# Changing an antibody Fv against molybdopterin synthase sulfur carrier subunit

The target is a bacterial molybdopterin synthase sulfur carrier subunit.

Target sequence: MTRILYFGRVAEKLGTEGALELPAEGLTVREIRRRLADQDEVAADALIRSDVRASVDQVIAGEDALARPDQEIAFFSIFSGG

Starting Fv, numbered sequentially along each chain: VH: QVQLVQSGAEVKKPGSSVKVSCKASGGISDDYIISWVRQAPGQGLEWMGWIMLDFGITNYAQKFQGRVIITADESSNTAYMELNSLKSEDTAVYYCAKMYVSDDPDDDDDDDENSFIWGQGTMVTVSS VL: DIVLTQTPLSLPVSLGDQASISCRSSQSLLDSDDDDLLHWYLQKPGQSPKLLIYKVSERASGVPDRFSGSGSGTDFTLKISRVEAEDLGVYFCSQIDHDIEATFGAGTKLELK

Predicted starting complex, target first:
């Protein structure tokens, strides 16, 4: 199981961490998001919003970016609150 | 009152690197995003990238990918921008800025304005 | 990738003139709450940009009411009802939200004839 980090408004709905089984060669961000969203309706609602971004090893990653189990993978909203 | 204070001007030779600091003072929230923007003499504003101070997550403009490294020291509320392999066309004033608007509905309108704060700029001159 | 196109690039005026500056976005700037996150800065020579108007029409603290912003979606306008000497400089529009990158217009230089 690979740890998935959540920040900001995503963390408010899902907590600070999720988990997903990743193959050694990795999955695209798009596929990781889809599989996390498939876990339950709350995860789907939190992750499919257009303002939810991903990072891989602390760099913003597009939907086609590859993420492997040994990398830090996070989902978050870029909007910050006061 | 939040302020962004940058390191002093630098003169560099082509092929070298420069690292500019940006210290935020006056109480910063954990969600602080610092952008780096440069302006060559007589030119417009060019966004280089940003960092989330408390998480270390970065985004870089494609033009600078591979040459710019943006880092942060959360304990000192300081962001850094390092530009490598300098060329004469990198001569510019480099700004750090807070530019992202809060979408919290409980925020005062004054808090929205406080999301737009620019450092004083750092002149970097690249010459042989 | 959002492109902001400002017109005109140079705007010669006499003091007391009305001035109008256009900013056009290649994509709609409306967010999920129907807010346009389009902002205006003024940069005077030798200074950093200073916020003038945020979210299309909200004047920053200390900005006189002769400055007004309007527009929505893709077309935005900054107006100055009576240009004063302190208003001279370069005006930039910007957007920050829709592609997680900041984008700036090329600038409009407001200068005396």
């Amino acid at each position: 199981m690979t740890r998935i980090l959540y920040f900001g408004r995503v963390a408010e709905k899902l907590g600070t961490e999720g988990a997903l089984e990743l193959p050694a060669e990795g999955l695209t961000v798009r596929e990781i998001r889809r599989r996390l969203a498939d876990q339950d309706e709350v995860a789907a609602d939190a992750l499919i919003r257009s303002d939810v971004r991903a990072s891989v090893d602390q760099v913003i990653a597009g939907e086609d970016a590859l993420a492997r189990p040994d990398q830090e993978i996070a989902f978050f909203s870029i909007f910050s609150g006061g | 009152q939040v302020q962004l204070v940058q390191s002093g001007a630098e003169v560099k030779k082509p092929g070298s690197s420069v690292k500019v600091s940006c210290k935020a003072s006056g109480g910063i929230s954990d969600d602080y995003i610092i952008s780096w923007v440069r302006q060559a003499p007589g030119q417009g504003l060019e966004w280089m990238g940003w960092i989330m101070l408390d998480f270390g997550i970065t985004n870089y403009a494609q033009k600078f990918q591979g040459r710019v490294i943006i880092t942060a020291d959360e304990s000192s509320n300081t962001a850094y921008m390092e530009l490598n392999s300098l060329k004469s066309e990198d001569t510019a004033v480099y700004y750090c800025a807070k530019m992202y608007v809060s979408d919290d509905p409980d925020d005062d309108d004054d808090d929205d304005e406080n999301s737009f704060i620019w450092g004083q700029g750092t002149m970097v001159t690249v010459s042989s | 990738d959002i492109v902001l196109t400002q017109t005109p690039l140079s705007l010669p005026v006499s003091l007391g003139d009305q001035a109008s500056i256009s900013c056009r976005s290649s994509q709609s700037l409306l967010d999920s709450d129907d807010d346009d996150l389009l902002h205006w800065y003024l940069q005077k020579p030798g200074q950093s940009p200073k916020l003038l108007i945020y979210k299309v029409s909200e004047r920053a603290s200390g900005v006189p009411d002769r400055f007004s912003g309007s527009g929505s979606g893709t077309d935005f306008t900054l107006k100055i009802s009576r240009v004063e000497a302190e208003d001279l400089g370069v005006y930039f529009c910007s957007q920050i939200d829709h592609d997680i990158e900041a984008t700036f217009g090329a600038g409009t230089k407001l200068e005396l004839k």

All structures here are predicted, and every outcome comes from comparing computed interfaces, not from measurement.

## Heavy-chain threonine 58 to aspartate

Heavy-chain Thr58, in CDR-H2, pairs its backbone with those of target Gln58 and Ile60, and its hydroxyl bonds to the Gln58 backbone. The mutant scores below the starting design, which remains the running best. The binder shifts, and Asp58 loses these hydrogen bonds and only grazes target Ile60. Disrupted backbone pairing probably contributes to the drop.

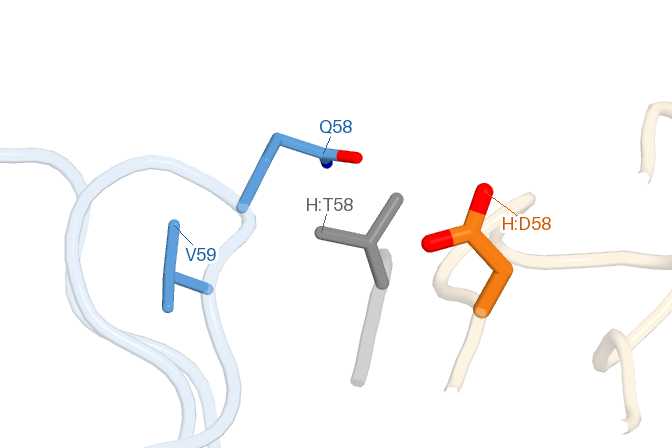
Heavy-chain threonine 58 to aspartate, with the old side chain gray, the new one orange, and target Gln58 and Val59 blue. Each close-up shows one of several predicted models, with close polar atoms joined by dashes; some don't hold up in repeat predictions, and the text doesn't count them.

## Heavy-chain isoleucine 57 to histidine and threonine 58 to tryptophan

Heavy-chain Ile57 lies against target Phe7, Ser55, Gln58, Ile60 and Phe76, next to the hydrogen-bonding Thr58. With both replaced, the design scores far below the running best, and the binder cannot be placed reliably. The rings may crowd a closely fitted site, though neither change can be blamed alone.

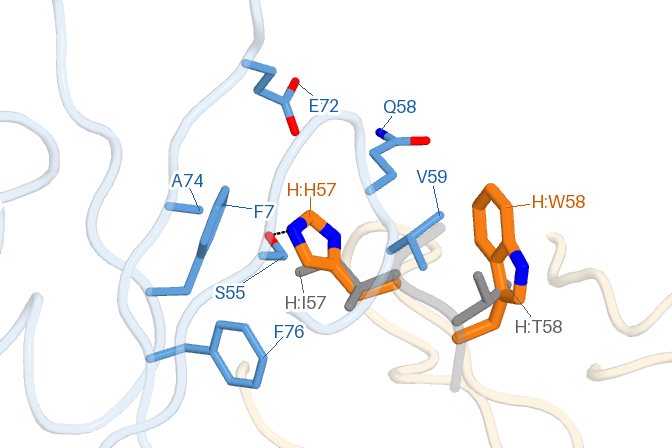
Heavy-chain isoleucine 57 to histidine and threonine 58 to tryptophan, near target Phe7, Ser55, Gln58 and Phe76.

## Heavy-chain proline 105 to aspartate

Heavy-chain Pro105, in CDR-H3, has no lasting contact with the target. This mutant scores above the running best, and the change is carried forward. Asp105 finds no partner either, but the binder moves: light-chain Asp99 gains a salt bridge with target Arg53, while light-chain Ile100 leaves target Ile60. The benefit seems indirect, perhaps from releasing proline's constraint on the loop.

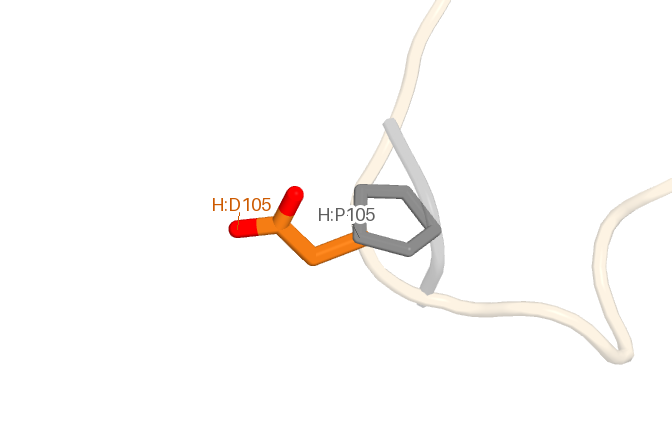
Heavy-chain proline 105 to aspartate, with no target residue close enough to draw.

## Heavy-chain isoleucine 57 to asparagine and light-chain isoleucine 96 to leucine

Heavy-chain Ile57 now touches target Phe7, Ser55, Ile60 and Phe76, while light-chain Ile96, in CDR-L3, makes no consistent contact. The pair scores far below the running best. No dependable binding arrangement emerges. A polar amide plausibly suits this largely hydrophobic patch poorly, although the light-chain change may also contribute.

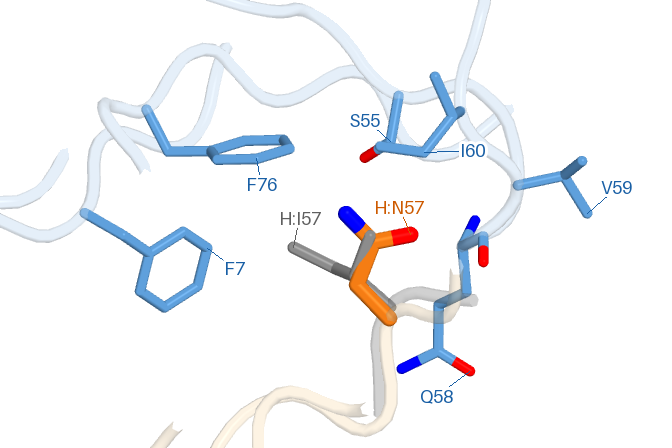
Heavy-chain isoleucine 57 to asparagine, among target Phe7, Ser55, Ile60 and Phe76.

## Light-chain aspartate 97 to glycine

Light-chain Asp97 sits in CDR-L3 without a regular target partner. The mutant scores about level with the running best and is not kept. Gly97 is equally unengaged, suggesting that this carboxylate adds little to the interface.

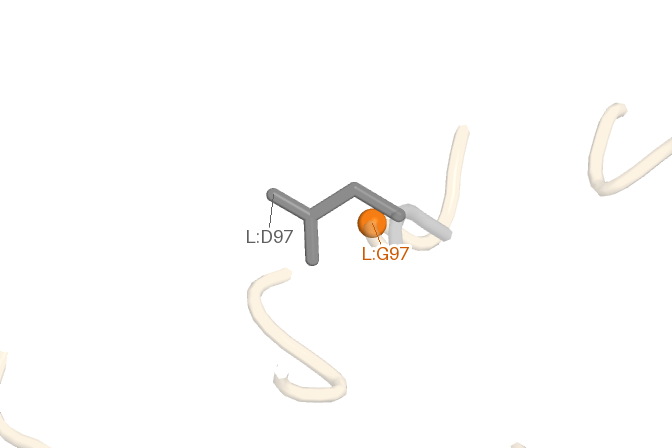
Light-chain aspartate 97 to glycine, with no target residue within drawing range.

## Light-chain isoleucine 100 to arginine

Light-chain Ile100, in CDR-L3, rests on target Ile78 and Phe79. Arginine scores above the running best and is kept. Arg100 still leans on target Ile78 and adds a hydrogen bond to its backbone. A long aliphatic stem with a polar tip probably suits a loop offering both greasy surface and backbone carbonyls.

Elsewhere, the backbones of heavy-chain Asp30 and light-chain His98 gain hydrogen bonds to target Ser80 and Arg53 respectively, while heavy-chain Tyr100 leaves target Phe79.

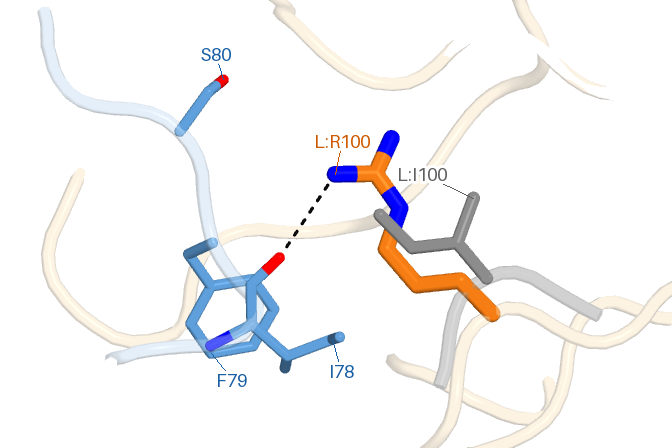
Light-chain isoleucine 100 to arginine, beside target Ile78, Phe79 and Ser80.

## Heavy-chain methionine 52 to valine and glycine 56 to serine

In CDR-H2, heavy-chain Met52 contacts target Phe76, and Gly56 brushes target Gln58. Together, the changes score far below the running best. The binder shifts, Val52 meets target Ile78 instead, and Ser56 remains marginal. Despite some new contacts, others disappear, including the backbone hydrogen bond from heavy-chain Phe55 to target Gln58. Valine may lack the reach, or the loop may need glycine's flexibility.

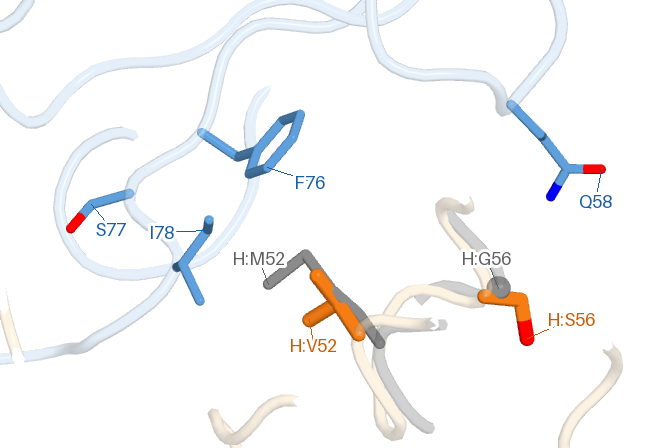
Heavy-chain methionine 52 to valine and glycine 56 to serine, with target Gln58, Phe76 and Ile78.

## Heavy-chain asparagine 59 to glycine

Heavy-chain Asn59, in CDR-H2, sits against target Ile60. Removing its side chain gives a mutant that scores below the running best. Gly59 hardly reaches Ile60, and heavy-chain Asp30 loses its bond to target Ser80. Reduced cover over the hydrophobic Ile60 is a likely cost.

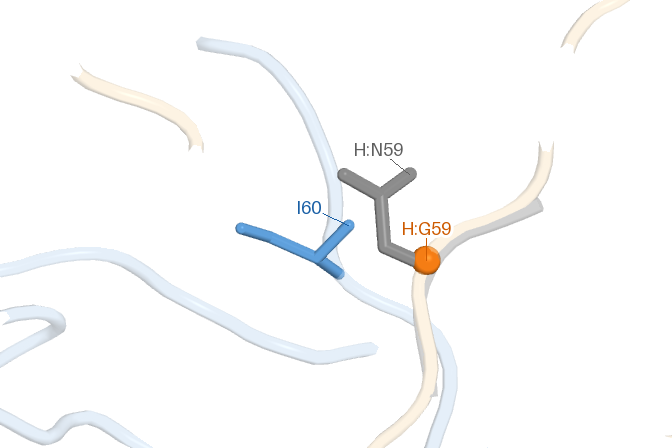
Heavy-chain asparagine 59 to glycine, next to target Ile60.

## Light-chain histidine 98 to proline and arginine 100 to isoleucine

Light-chain His98 bonds through its backbone to target Arg53, and Arg100 holds target Ile78. This double mutant scores far below the running best. In the shifted complex, Pro98 touches Ile78, Ile100 has no stable contact, and the hydrogen bonds at both positions are gone. Undoing the arginine probably explains part of the drop, and proline may also distort CDR-L3.

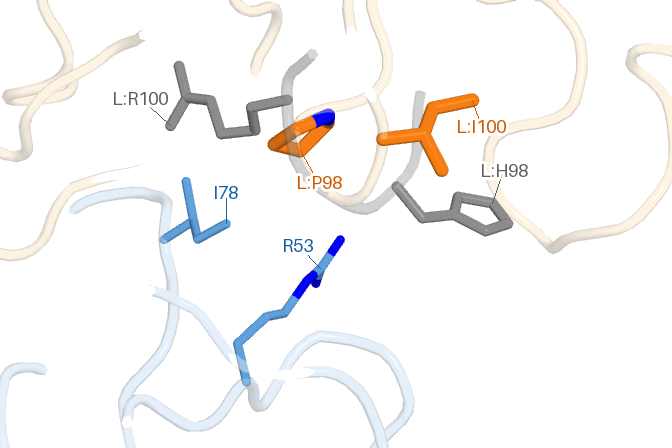
Light-chain histidine 98 to proline and arginine 100 to isoleucine, near target Arg53 and Ile78, with the old binder laid onto the new pose.

## Light-chain aspartate 99 to tyrosine

Light-chain Asp99, in CDR-L3, forms a salt bridge with target Arg53. Tyrosine scores roughly even with the running best, so aspartate stays. Tyr99 lies against target Arg53 and Ile60, and this packing apparently offsets the lost charge pairing.

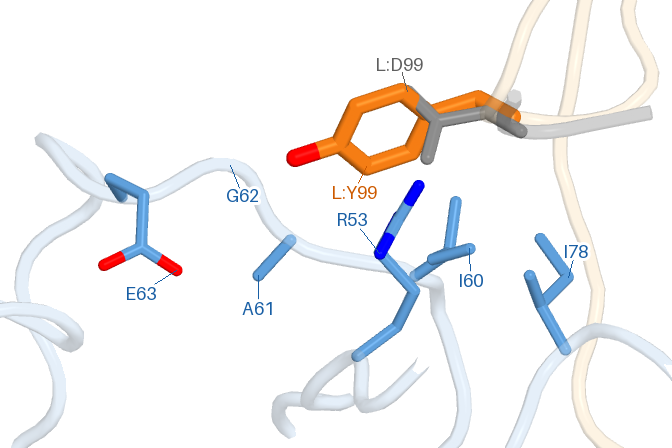
Light-chain aspartate 99 to tyrosine, with target residues including Arg53, Ile60 and Ile78.

## Heavy-chain tyrosine 32 to phenylalanine and threonine 58 to phenylalanine

Heavy-chain Tyr32, in CDR-H1, touches target Ser80, while Thr58 hydrogen-bonds to target Gln58 and Ile60. The result scores far below the running best. Phe32 loses its contact. Phe58 keeps the backbone pairing and rests on target Gln58 and Val59, but lacks threonine's side-chain bond. The binder also shifts, shedding hydrogen bonds to target Ser80 and Arg53. Either missing hydroxyl could matter.

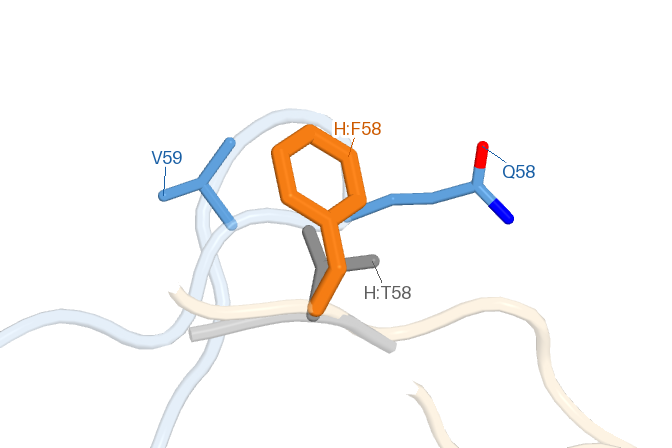
Heavy-chain threonine 58 to phenylalanine, beside target Gln58 and Val59.

## Heavy-chain aspartate 30 to tyrosine

Heavy-chain Asp30, in CDR-H1, makes a backbone hydrogen bond to target Ser80. With tyrosine here, the design scores below the running best. Tyr30 forms no persistent contact, and heavy-chain Asp103 comes away from target Phe79. The ring may unsettle the fit around this target loop while adding nothing in return.

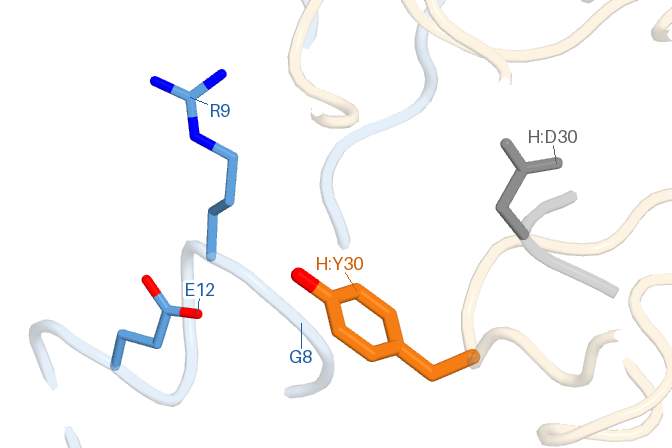
Heavy-chain aspartate 30 to tyrosine, near target Gly8, Arg9 and Glu12, with the old binder laid onto the new pose.

## Heavy-chain aspartate 31 to methionine and light-chain histidine 98 to threonine

Heavy-chain Asp31, in CDR-H1, skims target Ser80, and the light-chain His98 backbone bonds to target Arg53. The combination scores far below the running best. Met31 grazes target Gly8 and Ser77, while Thr98 bonds to Arg53 and touches target Ile78. The binder moves, gaining contacts with target Gln58 and Gly81 but losing the hydrogen bond to Ser80. These exchanges do not explain so large a drop.

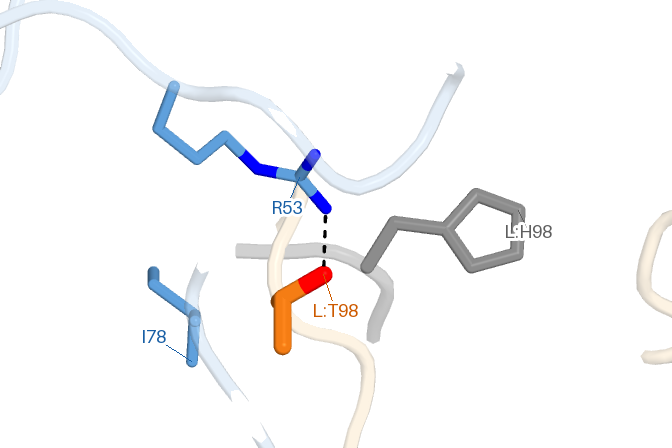
Light-chain histidine 98 to threonine, with target Arg53 and Ile78.

## Heavy-chain phenylalanine 55 to isoleucine and aspartate 103 to glutamate

Heavy-chain Phe55, in CDR-H2, contacts target Phe7 and bonds through its backbone to target Gln58. Heavy-chain Asp103, in CDR-H3, forms a salt bridge with target Arg9 and touches target Phe79. The mutant scores above the running best, and both changes are carried forward.

Ile55 retains the old contacts and adds target Phe76. Glu103 stays on Phe79 without the salt bridge, and heavy-chain Asp30 loses its bond to target Ser80. A compact, branched side chain may fit better against Phe7 and Phe76, but neither change is tested alone.

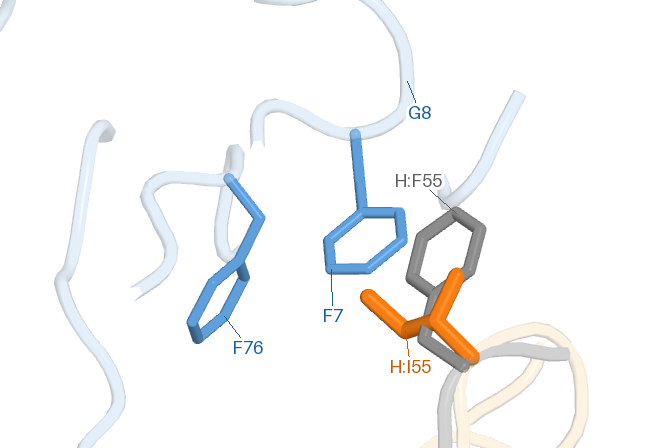
Heavy-chain phenylalanine 55 to isoleucine, beside target Phe7, Gly8 and Phe76.

## Light-chain isoleucine 96 to aspartate

Light-chain Ile96 makes no sustained contact with the target. Aspartate scores below the running best. Asp96 has no target partner either, so contacts offer no explanation. A charge here might disturb the packing that supports CDR-L3.

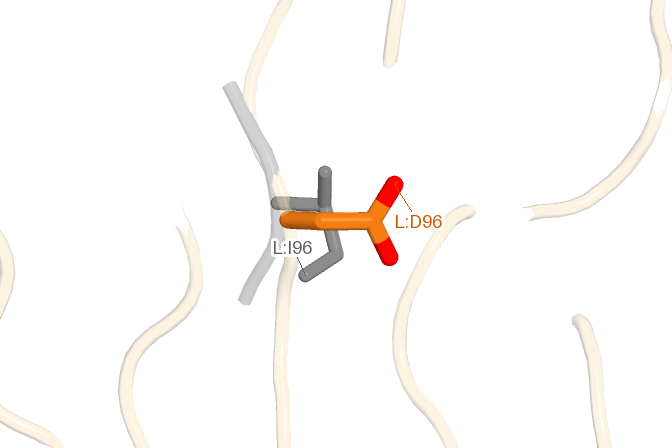
Light-chain isoleucine 96 to aspartate, with no target residue near enough to show.

## Heavy-chain valine 101 to tyrosine and light-chain histidine 98 to glycine

Heavy-chain Val101, in CDR-H3, has no regular target contact, while light-chain His98 bonds through its backbone to target Arg53. The pair scores about the same as the running best and is not adopted. Tyr101 remains unengaged, and Gly98 preserves the bond, which suggests that the histidine ring is dispensable.

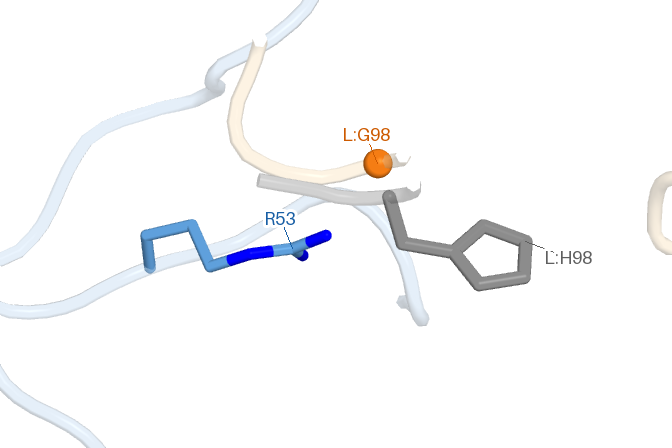
Light-chain histidine 98 to glycine, next to target Arg53.

## Heavy-chain isoleucine 33 to threonine and isoleucine 57 to tyrosine

Heavy-chain Ile33, in CDR-H1, lightly touches target Ile78, and Ile57 nestles against target Phe7, Ser55 and Phe76. This mutant scores far below the running best. Its position on the target becomes uncertain. Tyrosine may be too large for the site, though an effect of Thr33 cannot be excluded.

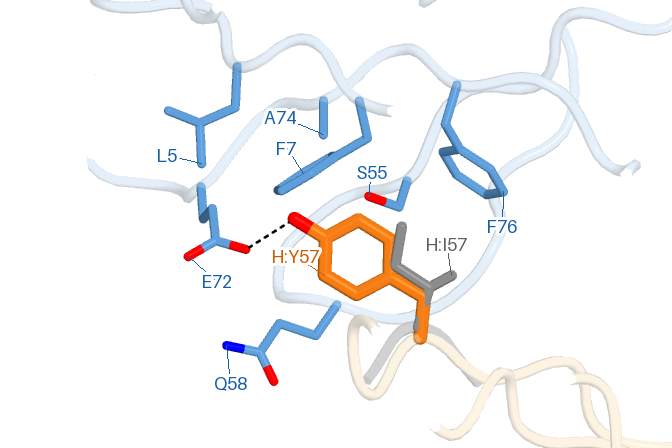
Heavy-chain isoleucine 57 to tyrosine, among target residues including Phe7, Ser55 and Phe76.

## Heavy-chain isoleucine 55 to tryptophan

Heavy-chain Ile55 contacts target Phe7 and Phe76, with a backbone bond to target Gln58. The tryptophan version scores below the running best. Trp55 keeps Phe7 and the bond but trades Phe76 for target Gly8, while heavy-chain Met52 gains target Ile78. Like phenylalanine before it, the ring seems less able than isoleucine to engage both target aromatics.

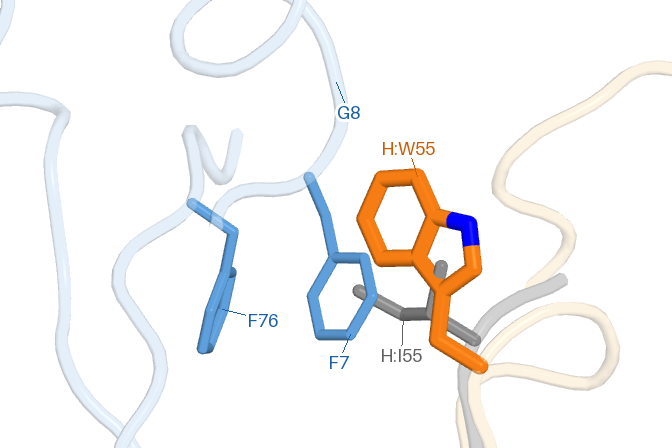
Heavy-chain isoleucine 55 to tryptophan, with target Phe7, Gly8 and Phe76.

## The final design

The overall best combines heavy-chain phenylalanine 55 to isoleucine, aspartate 103 to glutamate and proline 105 to aspartate with light-chain isoleucine 100 to arginine. It scores far above the starting design, and its interface is predicted with confidence.

Final sequence: VH: QVQLVQSGAEVKKPGSSVKVSCKASGGISDDYIISWVRQAPGQGLEWMGWIMLDIGITNYAQKFQGRVIITADESSNTAYMELNSLKSEDTAVYYCAKMYVSEDDDDDDDDDENSFIWGQGTMVTVSS VL: DIVLTQTPLSLPVSLGDQASISCRSSQSLLDSDDDDLLHWYLQKPGQSPKLLIYKVSERASGVPDRFSGSGSGTDFTLKISRVEAEDLGVYFCSQIDHDREATFGAGTKLELK

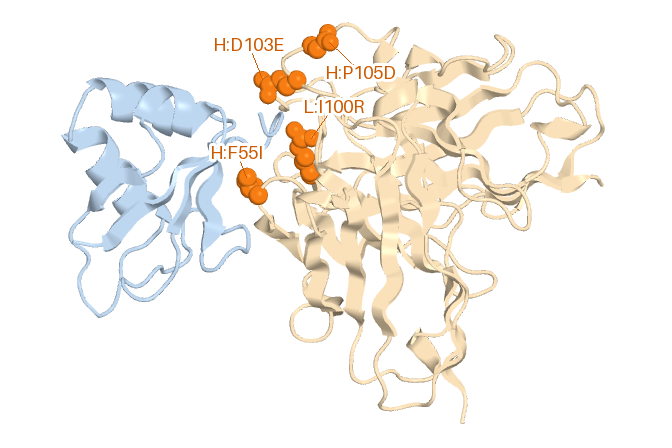
The final complex, with the target pale blue, the binder pale orange, and side chains that differ from the start as orange spheres.

## What this target wants from a binder

The predictions favor a closely fitted CDR-H2. Heavy-chain Met52, Ile55 and Ile57 cover the patch around target Phe7 and Phe76, where nonaromatic hydrophobic side chains appear to fit best. Heavy-chain Trp50 spans target Ile60 and Ile78, and Asn59 adds cover on Ile60. Heavy-chain Thr58 supplies backbone pairing with target Gln58 and Ile60, plus a small side chain that can hydrogen-bond.

Around this core, the predictions favor light-chain Arg100, which both packs against and hydrogen-bonds to target Ile78. Heavy-chain Tyr100 and Glu103 rest on target Phe79. Acidic residues meet the target's arginines: heavy-chain Asp104 pairs with Arg9, and light-chain Asp99 with Arg53, where tyrosine serves about equally well. Light-chain position 98 seems to contribute mainly its backbone.

The predictions discourage tryptophan at heavy-chain 55, aspartate at 58, glycine at 59 and tyrosine at 30. Polar or aromatic replacements of heavy-chain Ile57, and large rings at 58, also look risky, though these appear only in double mutants. Positions without target contacts deserve attention too: aspartate is favored over proline at heavy-chain 105, but isoleucine is favored over aspartate at light-chain 96.